Researcher: One tyrosine stands out on the target, a DUF6262 family protein from Streptomyces. Two helices of an 80-residue minibinder meet on it. What are the two chains?

Modeller: These are the sequences, and the second is the first template.

Target: MTDDARAKRTQTLAAAAKAKSQAKTDAAEKAIRTLVKRSEPITFQAVQREAGVSHAFLYNHPDLRGRIERLRAQARLAPAPASPADEQSTLVLALTGQITRLKKRHREEVQALRDALEQAHGENLDLRRELARRGGDTHRHKPESSDPADALPSRIRRHHWAAFGWPR

Starting binder: SSEAAELLAQVDQRISELAELAEDEKLSEDIKMVYTINDDQAVEAASAIRKHPGNPEYIEKGKSILKQQQAVIELIKASQ

Here is the predicted structure of the unmutated complex.
Amino acid sequence: MTDDARAKRTQTLAAAAKAKSQAKTDAAEKAIRTLVKRSEPITFQAVQREAGVSHAFLYNHPDLRGRIERLRAQARLAPAPASPADEQSTLVLALTGQITRLKKRHREEVQALRDALEQAHGENLDLRRELARRGGDTHRHKPESSDPADALPSRIRRHHWAAFGWPR
Amino acid sequence: SSEAAELLAQVDQRISELAELAEDEKLSEDIKMVYTINDDQAVEAASAIRKHPGNPEYIEKGKSILKQQQAVIELIKASQ
């Protein structure tokens, strides 16, 4: 492999990378104009979605970042009497904490429902054994003590009212 | 301004980290909303520090945003 061949390949890769970067810049600029024309809020997420480029590309491009920042500042309404950034900061912390606590409670509730289902399966098995002992016209259900709780959808309470009762 | 430069670098790094985490399409709408609000605040705080690195109010806001960014990072990672 000659030094000339390596240098030519390097130049070709650099030209391709520059063209790709320019195409992303053009897409982002078009997206910004489109959002402004539609009177839509200018955010990094909106431009990312409209242009099909990453947030990182937009944020690490000083000109595009600056344009987005300026347009966001221009679109801001008159400042609220209180510090609105401080209120949003408190809201983010409160919402983050609330979501974390709700997820923990949800995991605990799911586990309690799984435990209750396991207990009910054991009771059902015991009842079926009792019916078999009496020699009645019983249905033999294979003993499965571990049906996955993931087979129960999030609407378990609706399932209770929709379930068929035992024959009398 | 060295303090401002270090804080700005930290906030910018967490903006990039959160943007990557937020690409997970399985995130709930509540988490996406928290991320979006935080990103709006973080980019504004970084912009203010960049324009006025000697302003102590903007530096204090940046420190608050850094704590919030960490909380959102932990929220998203715990949801995955």

Researcher: So the tyrosine is the target's Tyr59. What surrounds it?

Modeller: Binder residues Asp12 and Ile15 reach it from helix 1, and Val43 from helix 2. Nearby on the target are Phe44, Gln45 and His55, then a charged stretch with Arg65, Glu69, Arg72 and Arg76. Farther along, a more greasy stretch around Leu91 to Ile99 faces the binder's helix 3 and the start of helix 2. Nobody has measured any of this binding: the structures are models, and every verdict on affinity is a computed prediction.

Researcher: Trial 1 is E23S/D40Y. Glu23, in helix 1, only grazes the target's Ser54, while Asp40, in helix 2, hydrogen-bonds to Arg72 through its backbone. With both mutations, does the binder hold the target more firmly?

Modeller: No, much less firmly, by prediction, so the template stays. The model can't settle how the variant sits, which leaves its new contacts unknown. Tyr is far bulkier than Asp, and that may be hard to fit at position 40.

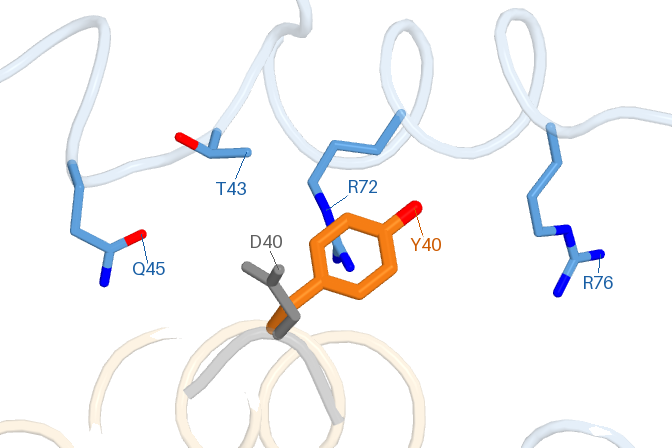
D40Y laid onto the earlier pose, with the old side chain in gray, the new one in orange and target residues Thr43, Gln45, Arg72 and Arg76 in blue. Dashes in these pictures mark polar contacts in a single prediction; the text follows the consensus of the predictions, so the two can differ.

Researcher: Trial 2 is I15V/D39N. Ile15 packs against Tyr59. Asp39, in helix 2, hydrogen-bonds to Gln45 and His55 and lies against His55. Would you expect the pair to destabilise the complex?

Modeller: Yes, the prediction is a strongly destabilised complex, and the template is unchanged. No reliable placement emerges for either new side chain. Val offers Tyr59 a little less greasy surface and Asn gives up a charge beside His55; either loss could matter, and the trial can't separate them.

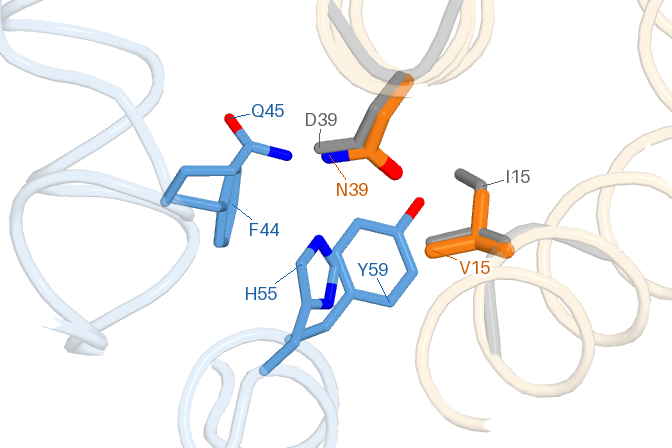
D39N and I15V laid onto the earlier pose, near target residues Phe44, Gln45, His55 and Tyr59.

Researcher: Trial 3 is R50E alone. Arg50, in helix 2, forms a salt bridge with the target's Glu69, though it also sits close to Arg65, which carries the same charge. Does the variant gain or lose affinity?

Modeller: It is predicted to lose a great deal of affinity, so the template stays. The new contacts can't be read with confidence. The likely reason is charge: Glu at position 50 would face Glu69 as like against like.

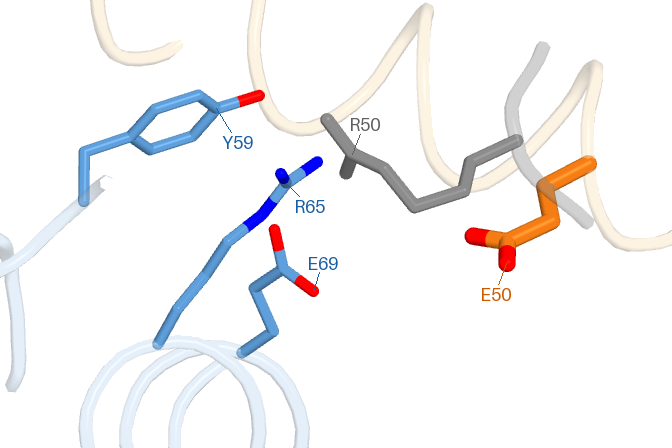
R50E beside target residues Tyr59, Arg65 and Glu69.

Researcher: Trial 4 is D12I/I15L, both in helix 1. Asp12 hydrogen-bonds to Tyr59 and packs on it, and Ile15 packs on the same ring. Is this likely to hurt the interaction?

Modeller: Yes, badly, according to the prediction, and the template is kept. The variant's pose is too uncertain to show what replaces those contacts. Ile has no polar group to offer Tyr59, so the lost hydrogen bond is a plausible cause, though I15L changes at the same time.

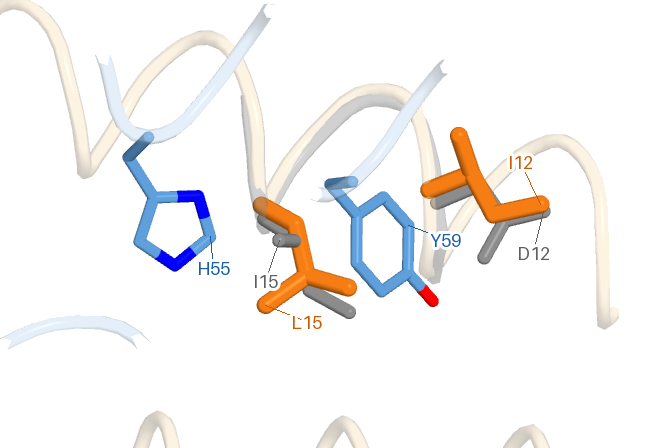
D12I and I15L laid onto the earlier pose, near target residues His55 and Tyr59.

Researcher: Trial 5 is S47A/Q68N. Ser47, in helix 2, hydrogen-bonds to Glu69 and packs on it. Gln68, in helix 3, hydrogen-bonds to Ser89 and packs on Ser89 and Leu93. Does the binder now hold on more firmly?

Modeller: Yes, more firmly, by prediction, and this becomes the template. Ala47 still packs on Glu69 without the hydrogen bond. The side chain of Asn68 hydrogen-bonds to the backbone of Ser89 and packs on Ser89 and Val92. Elsewhere, Ser16 gains a hydrogen bond to Asn60, Asp30 meets Ile99 and Ile31 meets Lys103, while Asp40 loses its backbone bond to Arg72. The gains may outweigh the losses, but the credit can't be divided between the two mutations.

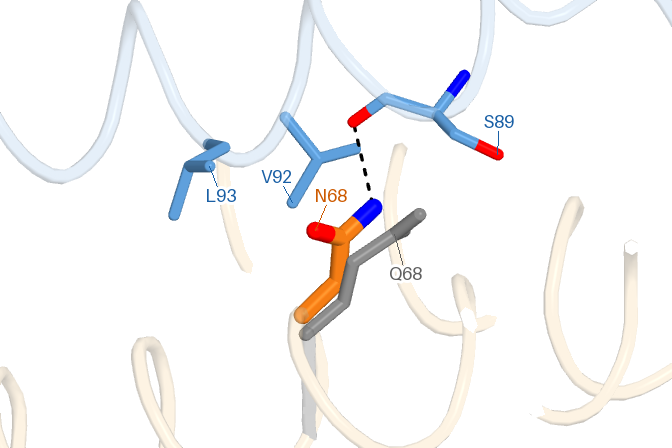
Q68N beside target residues Ser89, Val92 and Leu93.

Researcher: Trial 6 is D39L/R50K. Asp39 still bonds to Gln45 and His55. In the new template Arg50 hydrogen-bonds to Tyr59 and packs on Arg65, as well as pairing with Glu69. Would these mutations destabilise the complex?

Modeller: Yes, the complex is predicted to be much less stable, and the template holds. The new contacts remain unresolved. Leu can't hydrogen-bond to Gln45 or His55, which probably costs something; how much R50K adds is unknown.

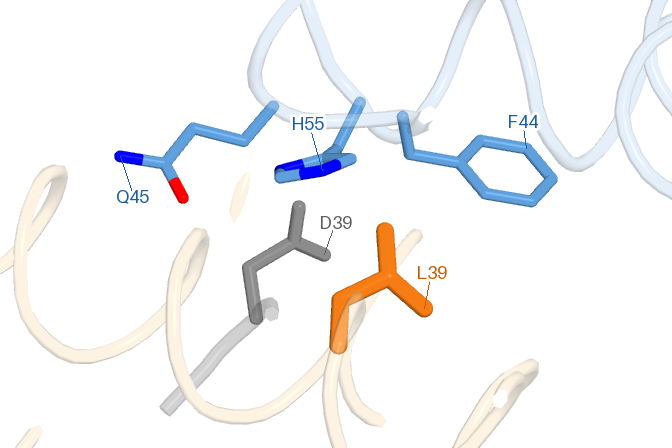
D39L beside target residues Phe44, Gln45 and His55.

Researcher: Trial 7 is R50D/K61L. Arg50 has the contacts just described. Lys61, in helix 3, lies loosely near Pro84, Ala85, Gln88 and Ser89. Gain or loss of affinity?

Modeller: A large loss, by prediction, so the template doesn't change. Again the model gives no dependable pose. An acid at position 50 would sit near Glu69, so repulsion is the likelier problem, though K61L can't be cleared.

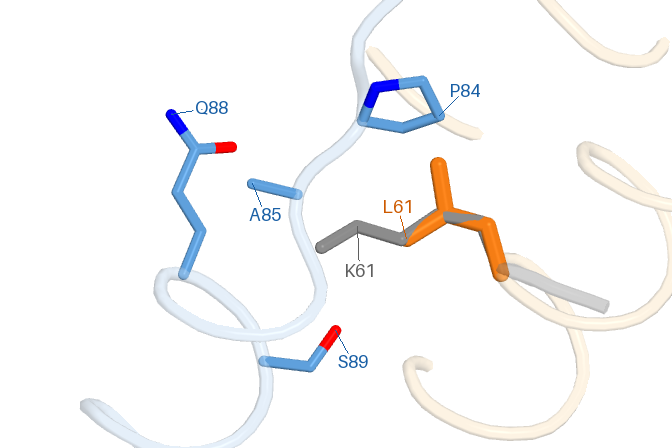
K61L laid onto the earlier pose, near target residues Pro84, Ala85, Gln88 and Ser89.

Researcher: Trial 8 is D40Y/V43Y, both in helix 2. Asp40 now forms a salt bridge with Arg72, and Val43 packs on Phe44 and Tyr59. Is the pair likely to hurt the interaction?

Modeller: Yes, severely, in the prediction, and the template stays. Where the two tyrosines would settle is unclear. Both are much larger than the residues they replace, so crowding is a reasonable guess.

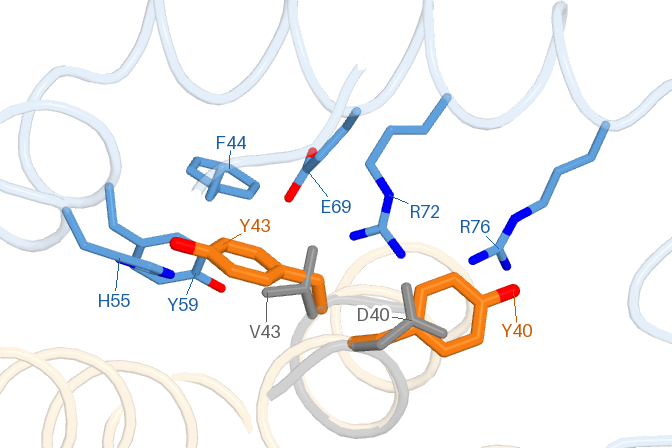
V43Y and D40Y laid onto the earlier pose, near target residues Phe44, His55, Tyr59, Glu69, Arg72 and Arg76.

Researcher: Trial 9 is V43E/K67D. Val43 has the same two aromatic neighbours, and Lys67, in helix 3, has only slight contact with Leu93. Does the binder grip more firmly?

Modeller: No, far less firmly, by prediction. The template is retained, and the variant's contacts can't be trusted. Glu puts a charge where Val met two aromatic rings, a poor exchange if position 43 is the cause.

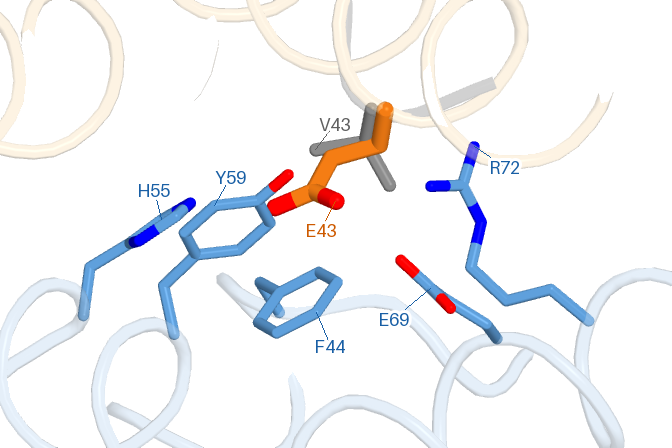
V43E laid onto the earlier pose, near target residues Phe44, His55, Tyr59, Glu69 and Arg72.

Researcher: Trial 10 is A19L/L75Y. Ala19, in helix 1, packs on His55; Leu75, in helix 3, packs on Thr96 and Ile99. Would you expect the complex to be destabilised?

Modeller: Yes, strongly, according to the model, so the template remains. No clear pose shows the new contacts. Both side chains grow, and lack of room at either site could explain the result.

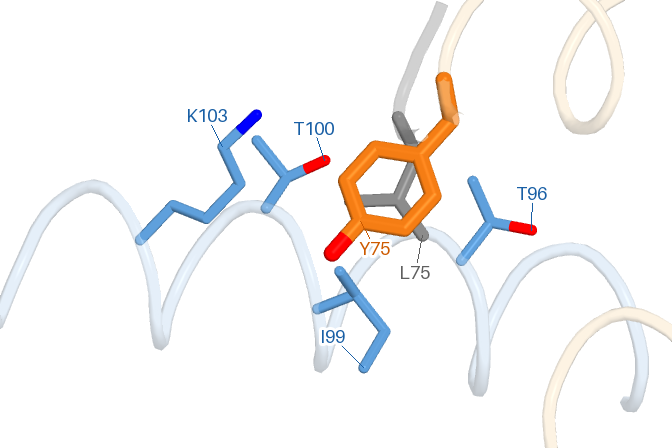
L75Y beside target residues Thr96, Ile99, Thr100 and Lys103.

Researcher: Trial 11 is E44D alone. Glu44, in helix 2, forms a salt bridge with Arg76. Does the shorter acid gain or lose affinity?

Modeller: It is predicted to gain affinity, and it becomes the template. Asp44 pairs with Arg72 instead, and the whole pose shifts. Val34 now packs on Leu93 and Thr96, and Gln41 hydrogen-bonds to Ser89; the contacts of Ser16, Asp30 and Ile31 gained in trial 5 disappear. The charge is kept on a shorter side chain, which may suit Arg72 better.

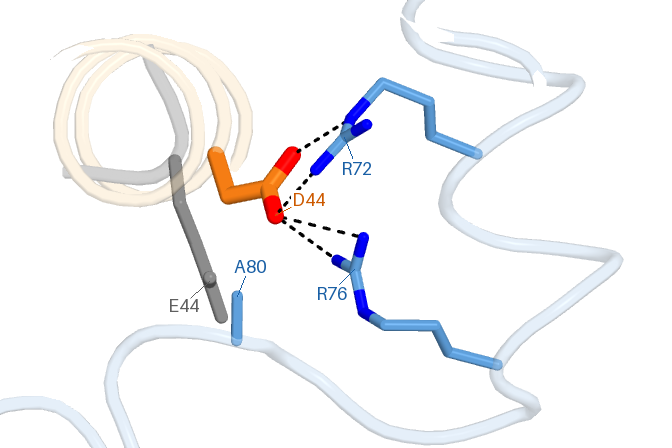
E44D beside target residues Arg72, Arg76 and Ala80.

Researcher: Trial 12 is D40N alone. In this template Asp40 has only passing contact with Thr43, Gln45 and Arg72. Is losing its charge likely to hurt?

Modeller: No, it should help, by prediction, and the template now carries Asn40. Asn packs on Arg72. The pose shifts again, and the new contacts of Val34 and Gln41 from trial 11 are lost. Asn is close to Asp in size, so it should fit easily, but the contacts don't fully explain the gain.

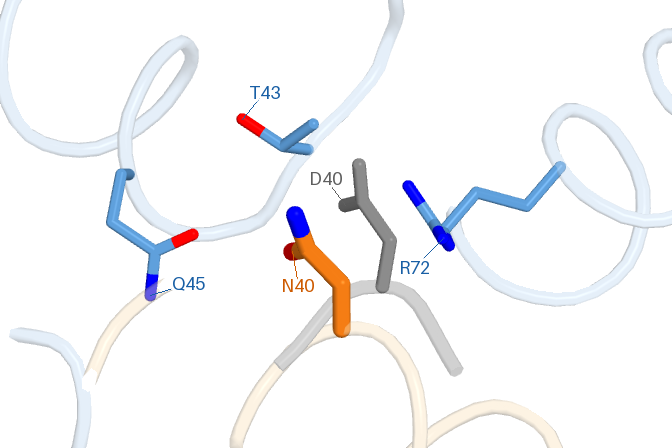
D40N beside target residues Thr43, Gln45 and Arg72.

Researcher: Trial 13 is L75R alone. Leu75 has no steady partner on the target in this template. Does Arg make the binder hold more firmly?

Modeller: No, about as firmly as before, by prediction, so the template keeps Leu75. The pose moves, yet Arg75 only skims Lys103. Both are positively charged, so little attraction is expected there.

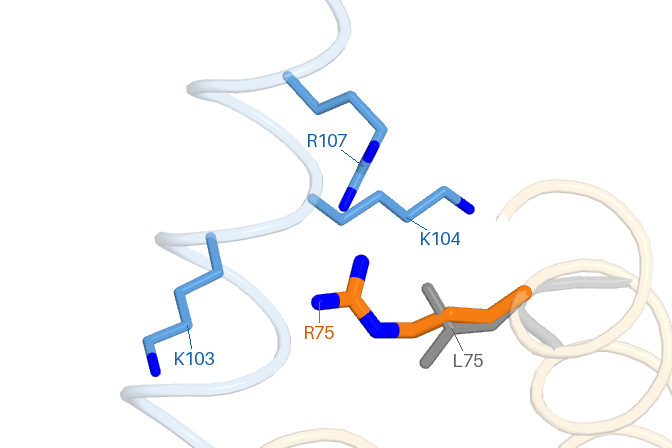
L75R, with the old binder laid onto the new pose, near target residues Lys103, Lys104 and Arg107.

Researcher: Trial 14 is S16N/I37K. Ser16, in helix 1, just reaches Asn60, and Ile37, in helix 2, packs on Thr90. Would these mutations destabilise the complex?

Modeller: No, the complex is predicted to be more stable, and this is the new template. Asn16 hydrogen-bonds to Asn60. Lys37 hydrogen-bonds to Thr90 and still packs on it. With another shift in pose, Val34 packs on Thr90 and Leu75 on Leu95 and Gln98. Longer polar side chains probably suit these polar partners, though the two mutations aren't tested apart.

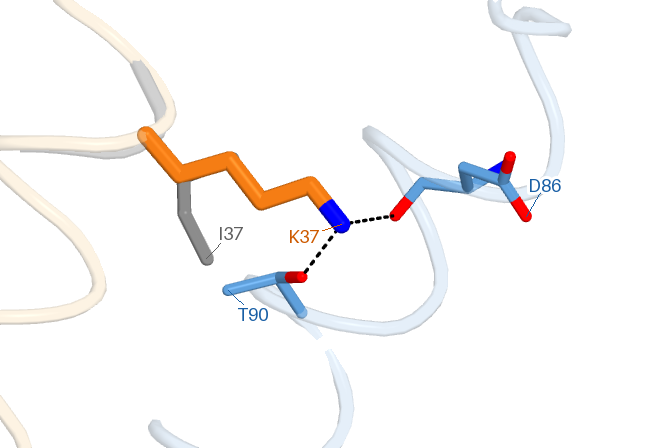
I37K, with the old binder laid onto the new pose, near target residues Asp86 and Thr90.

Researcher: Trial 15 is V43M/S79F. Val43 still packs on Phe44 and Tyr59, and Ser79, near the end of helix 3, lightly touches Gln98. Gain or loss?

Modeller: A large loss of affinity, by prediction; the template stays. Met43 keeps both aromatic contacts, and Phe79 comes only loosely near Thr100. The pose shifts: Val34 trades Thr90 and Ala94 for Leu93, Asn68 also gains Leu93, and the hydrogen bond to Gln45 passes from Asp39 to Asn40. These changes don't account for so large a drop.

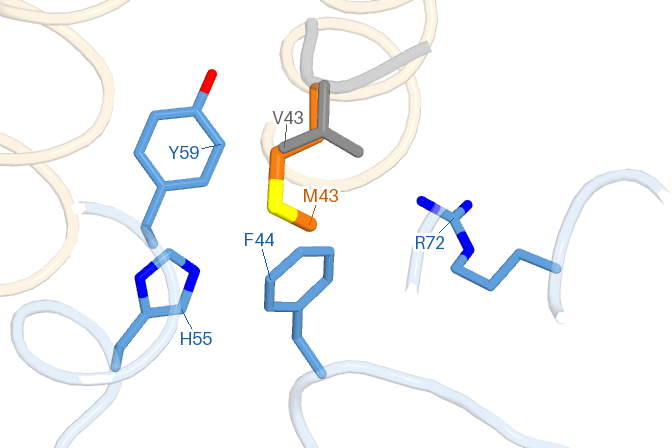
V43M beside target residues Phe44, His55, Tyr59 and Arg72.

Researcher: Trial 16 is D12W/E23F, both in helix 1. Asp12 hydrogen-bonds to Tyr59 and packs on it; Glu23 is barely in reach of Ser54. Is this likely to hurt the interaction?

Modeller: Yes, heavily, by prediction, and the template is unchanged. The variant's pose is unresolved. Trp could in principle stack on an aromatic ring, but it is much larger than Asp and lacks its acid group, which may be what Tyr59 needs here.

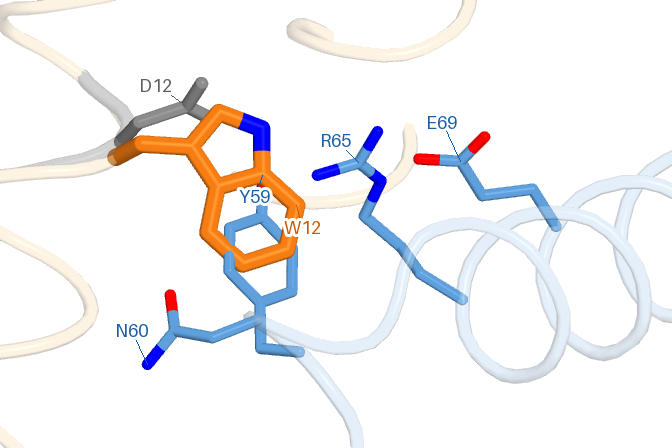
D12W laid onto the earlier pose, near target residues Tyr59, Asn60, Arg65 and Glu69.

Researcher: Which design is the overall best?

Modeller: The template from trial 14, carrying S16N, I37K, D40N, E44D, S47A and Q68N. It is predicted to bind far better than the start.

Final binder: SSEAAELLAQVDQRINELAELAEDEKLSEDIKMVYTKNDNQAVDAAAAIRKHPGNPEYIEKGKSILKNQQAVIELIKASQ

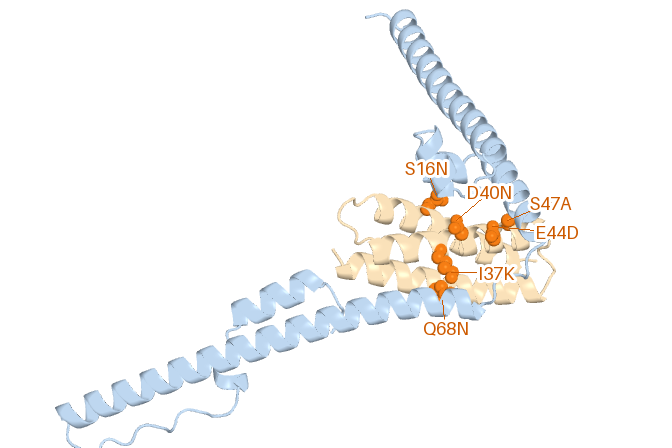
The whole final complex, with the target in pale blue, the binder in pale orange and the side chains that differ from the start as orange spheres.

Researcher: What does this target want from a binder?

Modeller: Around Tyr59, the predictions favor an acid at position 12, Ile at 15 and a compact greasy residue, Val, at 43. Every replacement tried there scores much worse, but always alongside a second mutation, so the evidence is suggestive. The same doubt covers Asp39, which serves Gln45 and His55, and small Ala19 against His55.

On the charged stretch, position 50 wants a positive residue facing Glu69. R50E fails by itself in the predictions, the clearest warning here; even Lys does badly, though only together with D39L. Position 44 wants a short acid for Arg72 and Arg76, and position 40 favors Asn over Asp. Both gains come from single mutations. Tyr at 40 fares badly in both its pairings.

At the edges, Asn16 for Asn60, Lys37 for Thr90, and Ala47 with Asn68 are favored only as pairs. Position 75 tolerates Arg but gains nothing from it. What the predictions advise against is an acid facing Glu69, a charge between Phe44 and Tyr59, and, less certainly, bulk at positions 19, 40 and 43.